Mutations in an antibody Fv directed at a DUF2087 domain-containing protein

Target, a DUF2087 domain-containing protein from Microbacteriaceae: MSKFRPRDEYEALVYVIEFLARRHPAIDEDVIVGIVAEELERTSSVTVRSYIPELVERNTRRRLRDSVTPTAH

Starting Fv, numbered sequentially along each chain: VH: QVQLVQSGGGLVQPGGSLRVSCAASGFILGLYKMDWVRQAPGKGFEWVGRSKRKSPGTTTEYAASVRGRFTISRHTSEDLLYLELNTVKTEDTAVYFCARLRLRLGPGLEGRNYIDIWGQGTMVTVSS VL: DIQMTQSPSSVSASVGDRVIITCRASQGISSYLAWYQQKPGRAPRLLIYDASTLQSGVPSRFSGRGSGTEFTLTINSLQPEDFATYYCQQYYSNSYTFGGGTKVEIK

Structure prediction before any mutation:
Amino acid sequence: MSKFRPRDEYEALVYVIEFLARRHPAIDEDVIVGIVAEELERTSSVTVRSYIPELVERNTRRRLRDSVTPTAH
Amino acid sequence: QVQLVQSGGGLVQPGGSLRVSCAASGFILGLYKMDWVRQAPGKGFEWVGRSKRKSPGTTTEYAASVRGRFTISRHTSEDLLYLELNTVKTEDTAVYFCARLRLRLGPGLEGRNYIDIWGQGTMVTVSS
Amino acid sequence: DIQMTQSPSSVSASVGDRVIITCRASQGISSYLAWYQQKPGRAPRLLIYDASTLQSGVPSRFSGRGSGTEFTLTINSLQPEDFATYYCQQYYSNSYTFGGGTKVEIK
């Protein structure tokens, strides 16, 4: 069962990265990309891939928000 | 499944040029920083340089020993990483490894990168 | 540059032995230290990152300890596949530096 096409998925993730970078201008883009890559890896066992970019965006956004929370330490 | 497959290498005369290649398999190269690291015969490892993820913000860092002589670049498909060795010296003789970096975030979103995957290595011999 | 000093340079051991490898940094590097295994003609393999965190797929007989300037890799029951050279590497700095290696040989 062919579940995804990595190039199409990558292109969607580029858009996610650009979107998040514009919303978070104080955050190094390399950090955003690193979190995106990590969240994508967490989906490696998922067979239905059509919503993976949206899931990765949502989880990345949450982690960026949580990382600056004063109570996180 | 996740691996780095290297090609190129061989014999080159001092002052000459050579290109070595690194292909990503099982992951999207464009999402990762990548290093070149070398190992002279019978010696330990020396870091050579780093290519950041994809453009447009791609910046490349080099060790002082190779700066100005070596160039790291990526193919437009983002699945190939290159190291071009120019003006080579006998001390450049080594096995050259490409390496994938994984981001480790610290407090305040400060990240450090460690190598999680290595390529198999490509021998470059600089000899007259 | 941060200098990494690794000892011993080699050790002869038997299957089942406990092997301890030490790595010392010329300055504090917190816990930003990795351990690699390399067999001749093969790619290095990540064993430990963050000084003590075992990489996925690495047997639990490997363990890492340390912080600051002193670090150890321990192989608790040496197996035939563990005969290799082991390297530490700091990633506190963007300019990575490596220990000189420890060759673990069959006695």
């Amino acid at each position: 069962m062919s579940k995804f096409r990595p190039r199409d998925e990558y292109e969607a993730l580029v858009y996610v990265i650009e979107f998040l970078a514009r919303r978070h201008p104080a955050i190094d883009e390399d950090v955003i990309v690193g979190i995106v890559a990590e969240e994508l890896e967490r989906t490696s066992s998922v067979t239905v891939r059509s919503y993976i970019p949206e899931l990765v965006e949502r989880n990345t956004r949450r982690r960026l928000r949580d990382s600056v929370t004063p109570t996180a330490h | 499944q996740v691996q780095l497959v290297q090609s190129g290498g061989g014999l080159v005369q001092p002052g000459g040029s050579l290109r070595v290649s690194c292909a990503a398999s099982g992951f999207i190269l464009g999402l990762y920083k990548m290093d070149w690291v070398r190992q002279a015969p019978g010696k330990g490892f020396e870091w050579v340089g780093r290519s950041k993820r994809k453009s447009p913000g791609t910046t490349t860092e080099y060790a002082a020993s190779v700066r100005g002589r070596f160039t790291i670049s990526r193919h437009t498909s983002e699945d190939l990483l290159y190291l071009e060795l120019n003006t080579v010296k006998t001390e450049d003789t080594a096995v050259y490894f490409c390496a994938r970096l994984r981001l480790r975030l610290g407090p305040g979103l400060e990240g450090r990168n460690y190598i999680d995957i290595w390529g198999q290595g490509t021998m470059v011999t600089v000899s007259s | 540059d941060i200098q990494m000093t690794q000892s011993p340079s080699s050790v002869s051991a038997s299957v089942g032995d406990r092997v301890i490898i030490t790595c010392r940094a010329s300055q504090g590097i917190s816990s930003y230290l990795a351990w690699y295994q390399q067999k001749p003609g093969r790619a290095p393999r990540l064993l430990i990152y963050d000084a003590s965190t075992l990489q996925s797929g690495v047997p639990s007989r490997f363990s890492g300890r340390g912080s600051g300037t002193e670090f150890t890799l321990t192989i608790n029951s040496l197996q035939p596949e563990d005969f290799a050279t082991y390297y530490c590497q700091q990633y506190y700095s963007n300019s990575y530096t490596f220990g000189g290696g420890t060759k673990v040989e069959i006695k």

All structures and effects on binding described here are computed predictions, not measurements.

(1) VH L31K and Y32K in CDR-H1, together with VH K54L in CDR-H2, are predicted to destabilize the complex severely. In the parent, here the starting Fv, VH L31 rests against target Y10 and A37. VH Y32 also touches A37 and hydrogen-bonds to target E41, while VH K54 has no stable partner. The variant cannot be placed on the target with confidence, so its contacts are unknown. Lysines may suit the Y10 and A37 surface poorly, but no single mutation can be blamed.

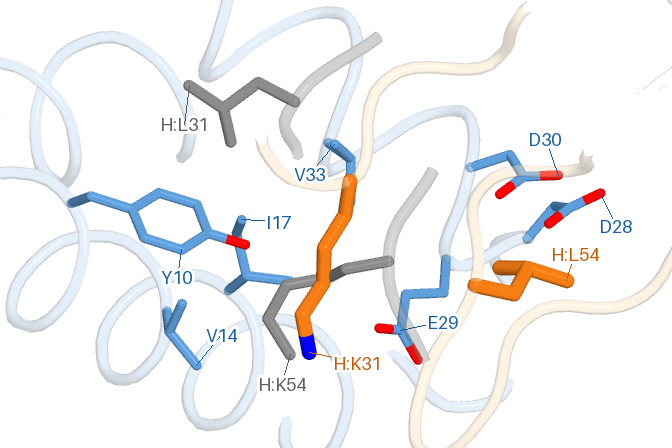
VH L31K and K54L are overlaid on the parent's pose near target Y10, V14, E29 and D30, with old side chains gray, new ones orange and target residues blue. Throughout, dashed lines are the polar contacts of just the one model drawn; the description keeps to bonds found in a majority of the models.

(2) The CDR-H3 variant VH R100V is predicted to bind far worse than the parent. The arginine forms a salt bridge with target E41, whereas the short, neutral valine makes no lasting contact. VH L31 also loses its packing against target A37. Charge pairing at this position probably helps anchor the Fv, and the arginine is retained.

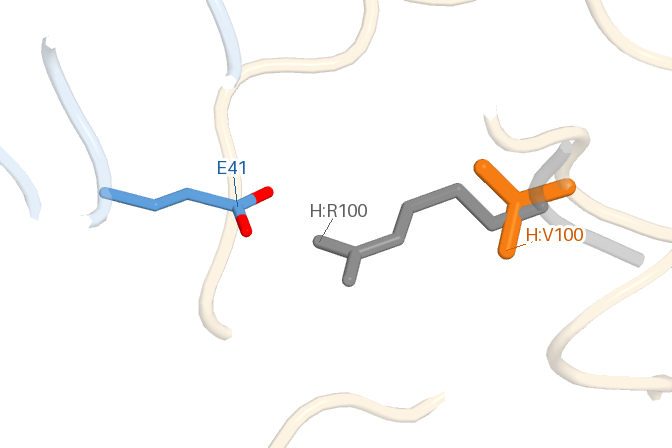
VH R100V is shown with target E41.

(3) With VH R53F in CDR-H2, the Fv is predicted to bind better. The arginine lies against target V33, forms a salt bridge with D30 and hydrogen-bonds to the D30 backbone. Phenylalanine gives up those polar bonds, keeps V33 and reaches target I17 and E29, while VH L31 slips off target A37. The gain could reflect either new nonpolar packing or removal of a crowded positive charge, since VH K33 and K52 already pair with D30. This variant becomes the parent.

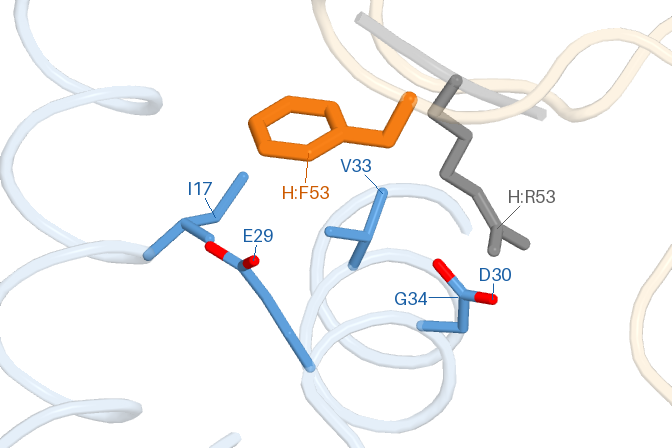
VH R53F is shown among target I17, E29, D30 and V33.

(4) VH S55V, also in CDR-H2, leaves predicted binding essentially unchanged. The serine has no persistent contact in this parent, and valine settles against target E18 and E29. A nonpolar side chain cannot pair with their carboxylates, which may be why the added contact brings no benefit. Serine is kept.

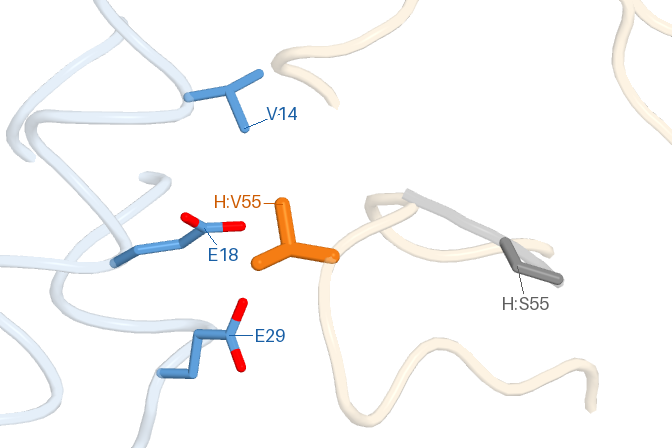
VH S55V is shown near target V14, E18 and E29, with the parent overlaid on the variant's pose.

(5) The CDR-H1 mutation VH G30Y is inferior by the score. Glycine only grazes target Y10, whereas tyrosine lies against both Y10 and V14. Its neighbors change partners, however: VH L31 trades target Y10 for A37, and VH F53 trades target I17 for D30. The large ring seems to win its place by displacing useful hydrophobic contacts, and it is not carried forward.

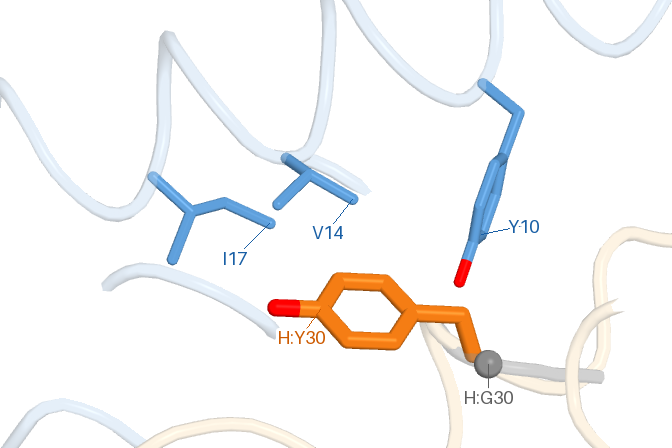
VH G30Y is shown beside target Y10, V14 and I17.

(6) VH G111Y in CDR-H3 is predicted to stabilize the complex. Where glycine has no regular contact, tyrosine covers target D28, D30 and V31 and hydrogen-bonds to both aspartates. A main-chain hydrogen bond also appears between VH G108 and target S67, VH L31 regains target A37, and VH F53 moves from target I17 to D30. A ring bearing a hydroxyl plausibly suits this junction of loop and helix, which offers nonpolar surface next to hydrogen-bond acceptors. The parent now carries VH R53F and G111Y.

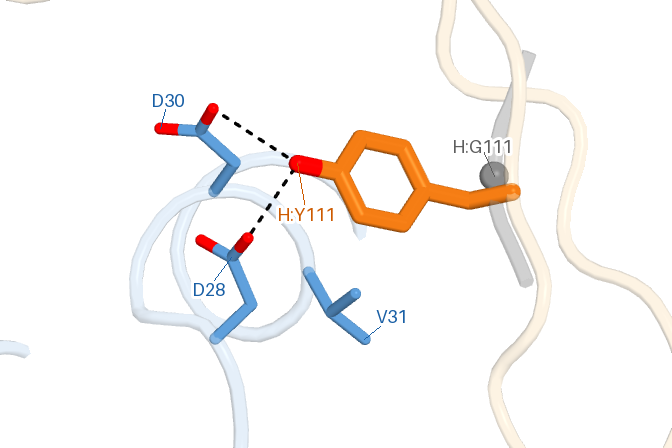
VH G111Y is shown with target D28, D30 and V31.

(7) A variant combining VH K54I and P56R in CDR-H2 with VH L105R in CDR-H3 is predicted to bind worse. VH K54 only brushes target Y10, while its replacement lies against E29. At VH position 56, arginine keeps the proline's contact with target E18 and adds a salt bridge. VH L105 packs against target V31 and I35, but arginine there meets S67 instead. The Fv shifts: VH L109 leaves target I27 and VH G108 loses its bond to S67, although VH S55 and Y111 find new hydrogen bonds. Lost hydrophobic packing in CDR-H3 may outweigh the polar gains, but the mutations are not separated. None is kept.

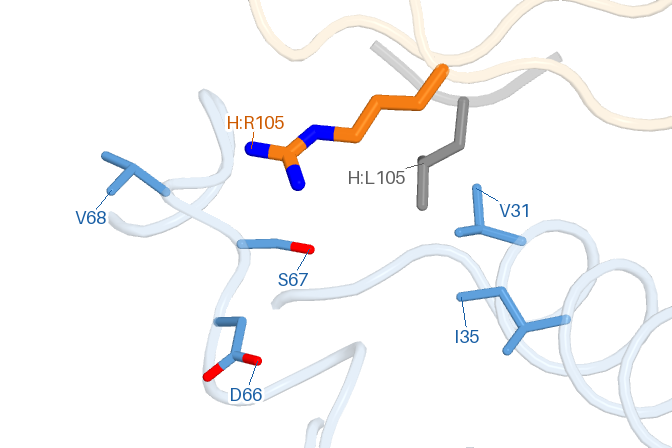
VH L105R is shown near target V31, I35, S67 and V68.

(8) VH Y111M is predicted to destabilize the complex. Methionine occupies the same surface on target D28, D30 and V31 but makes no hydrogen bond to either aspartate. The main-chain link between VH G108 and target S67 also disappears. Filling the space thus appears insufficient to match tyrosine, whose hydroxyl and rigid ring may both matter. The parent keeps VH Y111.

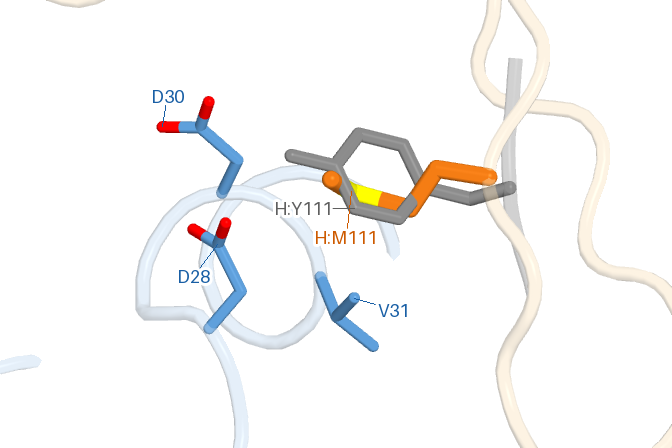
VH Y111M is shown against target D28, D30 and V31.

(9) The variant VH F53G is comparable to the parent by the score and is not adopted. Phenylalanine here touches target D30 and V33, and glycine keeps neither contact. VH K54 gains a salt bridge with target E29, which may compensate, while VH Y111 loses its hydrogen bond to D30. The ring is dispensable in this background, suggesting that variant 3 may owe more to removing arginine than to adding phenylalanine.

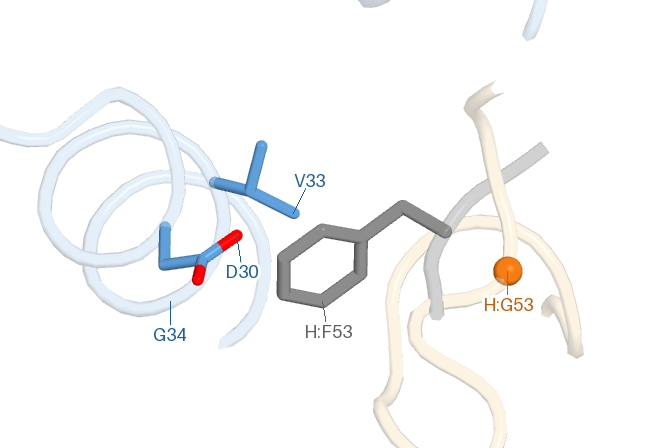
VH F53G is shown near target D30, V33 and G34.

(10) Predicted binding is about the same with VH K54F. The lysine makes only glancing contact with target Y10, and phenylalanine leans on V14. Although this pairs two hydrophobic side chains, it confers no advantage, for reasons the contacts do not reveal. The parent is unchanged.

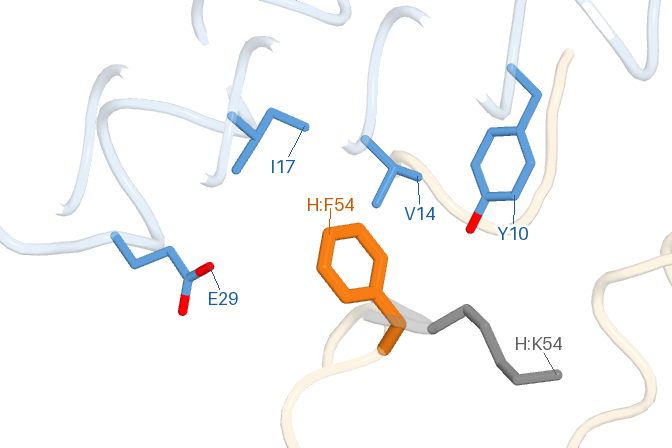
VH K54F is shown among target Y10, V14, I17 and E29.

(11) VH Y32G, P56Q and R102K, one in each VH CDR, are together predicted to be neutral. In the parent, VH Y32 touches target A37 and hydrogen-bonds to E41, VH P56 rests on target E18, and VH R102 forms a salt bridge with E41. None of the replacements holds a contact. Elsewhere, VH L31 moves from target A37 to L13, and VH F53 from target D30 to V14 and I17. This repacking may offset the losses, or VH R100 may be a sufficient partner for E41. The mutations are not carried forward.

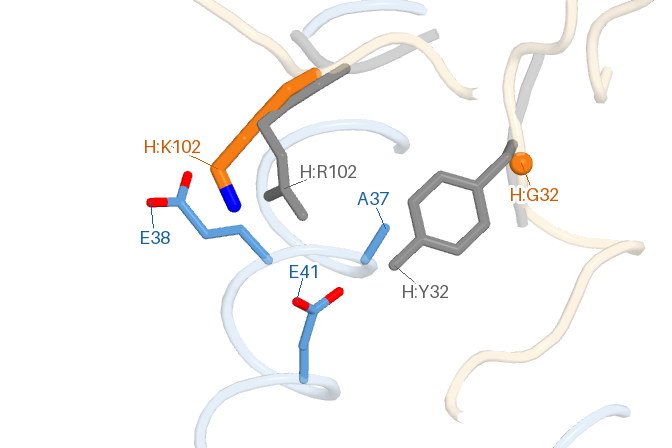
VH Y32G and R102K are shown with target A37, E38 and E41.

(12) With VH K52R and F53I in CDR-H2 and VH P107N in CDR-H3, the Fv is predicted to bind about as well as the parent. Arginine preserves the lysine's salt bridge to target D30 and also packs against it. Isoleucine retains the phenylalanine's contact with target V33 but not D30, and asparagine loses the proline's faint contact with S67. The VH S55 backbone gains a hydrogen bond to target E29 as VH G108 loses its bond to S67. These exchanges appear to balance, and the parent stands.

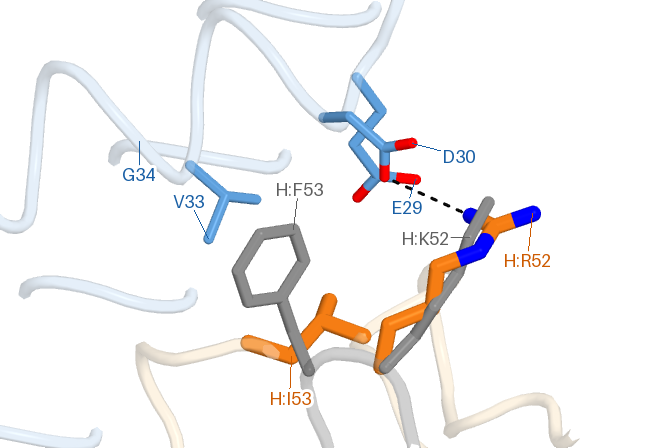
VH K52R and F53I are shown beside target E29, D30 and V33.

(13) The combination of VH I28R in CDR-H1, VH P56G in CDR-H2 and VL N94S in CDR-L3 is superior by the score. Isoleucine touches target P6, Y10 and L40, of which arginine keeps only Y10. Glycine gives up the proline's contact with target E18, and VL position 94 has no stable contact before or after. Meanwhile, VH F53 leaves target D30 and settles against V14, I17 and E29. A more flexible CDR-H2 might permit this reseating, but the direct contacts do not explain the gain, and no mutation can be credited alone. All three enter the parent.

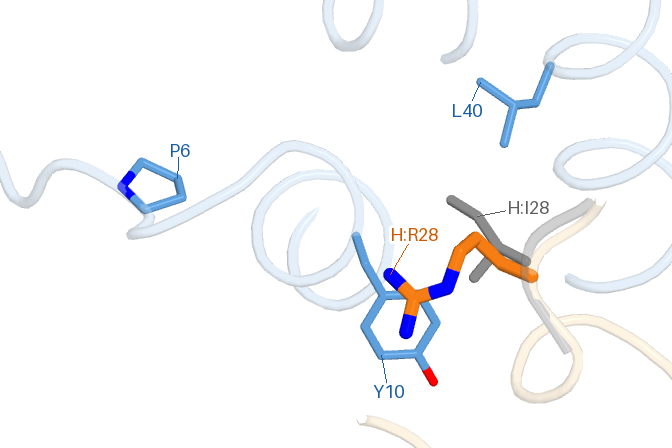
VH I28R is shown with target P6, Y10 and L40.

(14) VH R28T has no appreciable effect on predicted binding. Threonine sits against target Y10 as arginine does, while VH F53 loses contact with target E29. Neither a positive charge nor a long side chain seems necessary here, so the gain in variant 13 is unlikely to depend on arginine specifically. The parent retains VH R28.

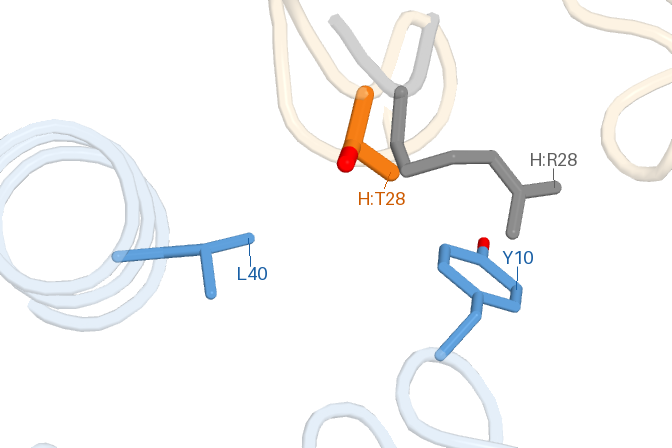
VH R28T is shown near target Y10 and L40.

(15) VH K54L in CDR-H2, joined by VH G106R and G108Q in CDR-H3, is predicted to destabilize the complex. Leucine lies against target E29 and D30, where lysine only skims E29. VH position 106 loses its marginal contact with target S67, while VH Q108 preserves the main-chain bond to that residue. New contacts elsewhere, including a salt bridge from VH R102 to target E38, do not rescue the variant. Placing leucine against carboxylates may be costly, as may replacing flexible loop glycines, but these explanations cannot be told apart. The variant is dropped.

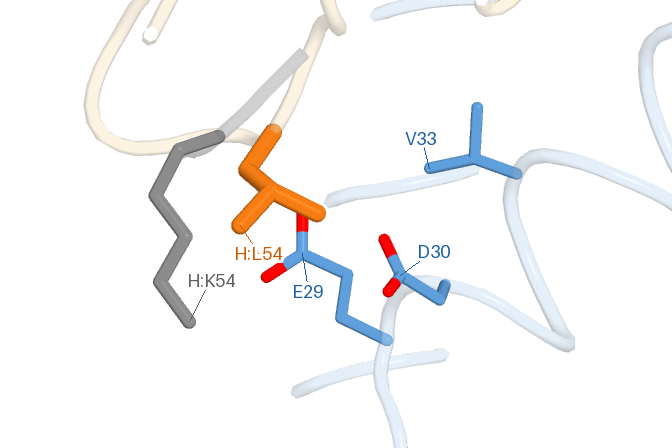
VH K54L is shown with target E29, D30 and V33.

(16) An Fv carrying VH K33H in CDR-H1 is predicted to bind worse. Lysine packs against target D30 and forms a salt bridge with it, whereas histidine offers only a hydrogen bond. VH K52 also loses its packing against D30, and a new salt bridge from VH K54 to that aspartate does not make up the difference. Histidine is shorter and mostly uncharged at neutral pH, so the position probably needs the reach and charge of lysine, which is kept.

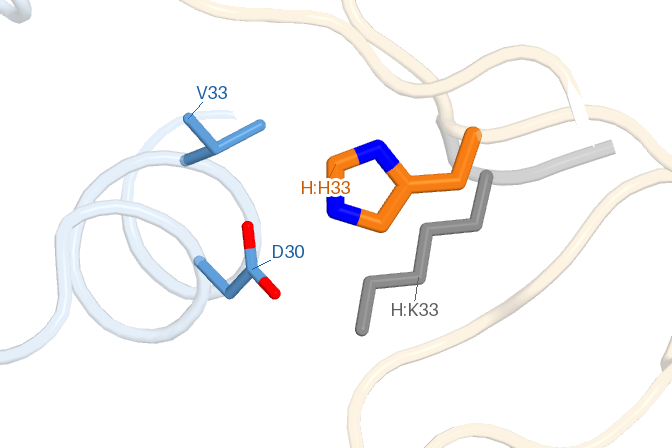
VH K33H is shown beside target D30 and V33.

(17) By the score, VH S55Y is level with the parent. The serine now hydrogen-bonds to target E29 through both its backbone and its side chain, and tyrosine preserves only the backbone bond. As with valine in variant 4, the identity of this side chain seems to matter little. Serine remains.

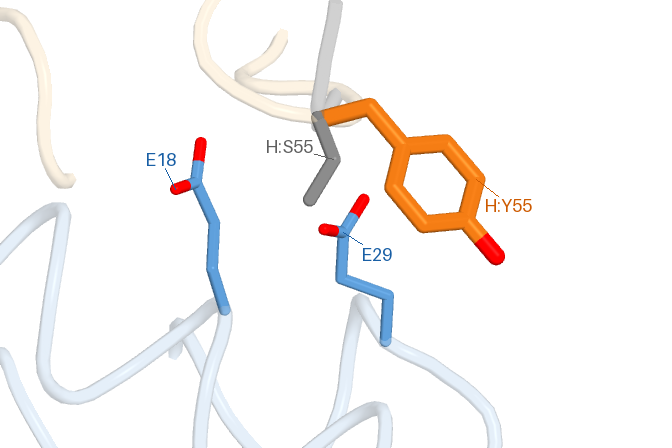
VH S55Y is shown near target E18 and E29.

The best design overall is variant 13, which carries VH I28R, R53F, P56G and G111Y together with VL N94S. It is predicted to bind far better than the starting Fv, and its interface is modelled with confidence.

Final Fv: VH: QVQLVQSGGGLVQPGGSLRVSCAASGFRLGLYKMDWVRQAPGKGFEWVGRSKFKSGGTTTEYAASVRGRFTISRHTSEDLLYLELNTVKTEDTAVYFCARLRLRLGPGLEYRNYIDIWGQGTMVTVSS VL: DIQMTQSPSSVSASVGDRVIITCRASQGISSYLAWYQQKPGRAPRLLIYDASTLQSGVPSRFSGRGSGTEFTLTINSLQPEDFATYYCQQYYSSSYTFGGGTKVEIK

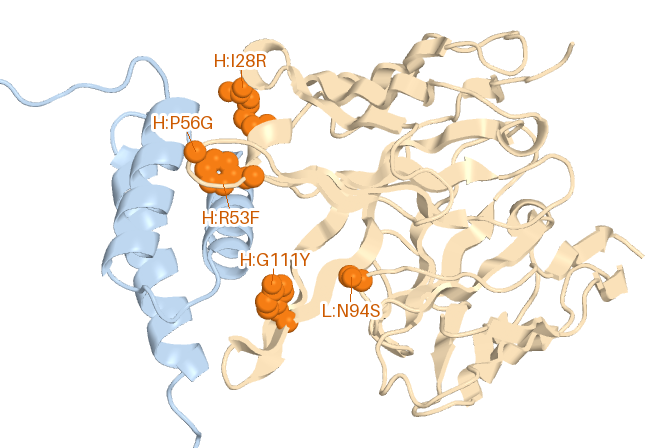
The whole final complex is shown with the target pale blue, the Fv pale orange and the side chains that differ from the start as orange spheres.

The predictions favor a binder that meets the acidic residues of this target with well-placed positive charges and hydrogen-bond donors. Target E41 calls for arginine at VH position 100, while its other partners, VH Y32 and R102, can be replaced in at least one combination. Target D30 favors lysine over histidine at VH position 33 and pairs with either lysine or arginine at VH position 52. At VH position 111, tyrosine is preferred to glycine or methionine, probably because it both covers target V31 and bonds to D28 and D30.

Around these polar anchors, the favored models keep hydrophobic packing: VH L31 on target Y10 and A37, VH L105 on V31 and I35, and VH L109 on I27 and V68. The evidence for these leucines is less direct, since none is mutated alone. VH position 53 does better with phenylalanine than arginine but tolerates other uncharged residues, and VH positions 28, 54 and 55 each accept a quite different side chain. The predictions argue against removing the charge at VH position 33 or 100 and against a bulky ring at VH position 30. More tentatively, they disfavor charged residues in place of VH L31 or L105 and large ones in place of VH G106 and G108. Added contacts alone do not reliably improve predicted binding, particularly when they displace existing ones.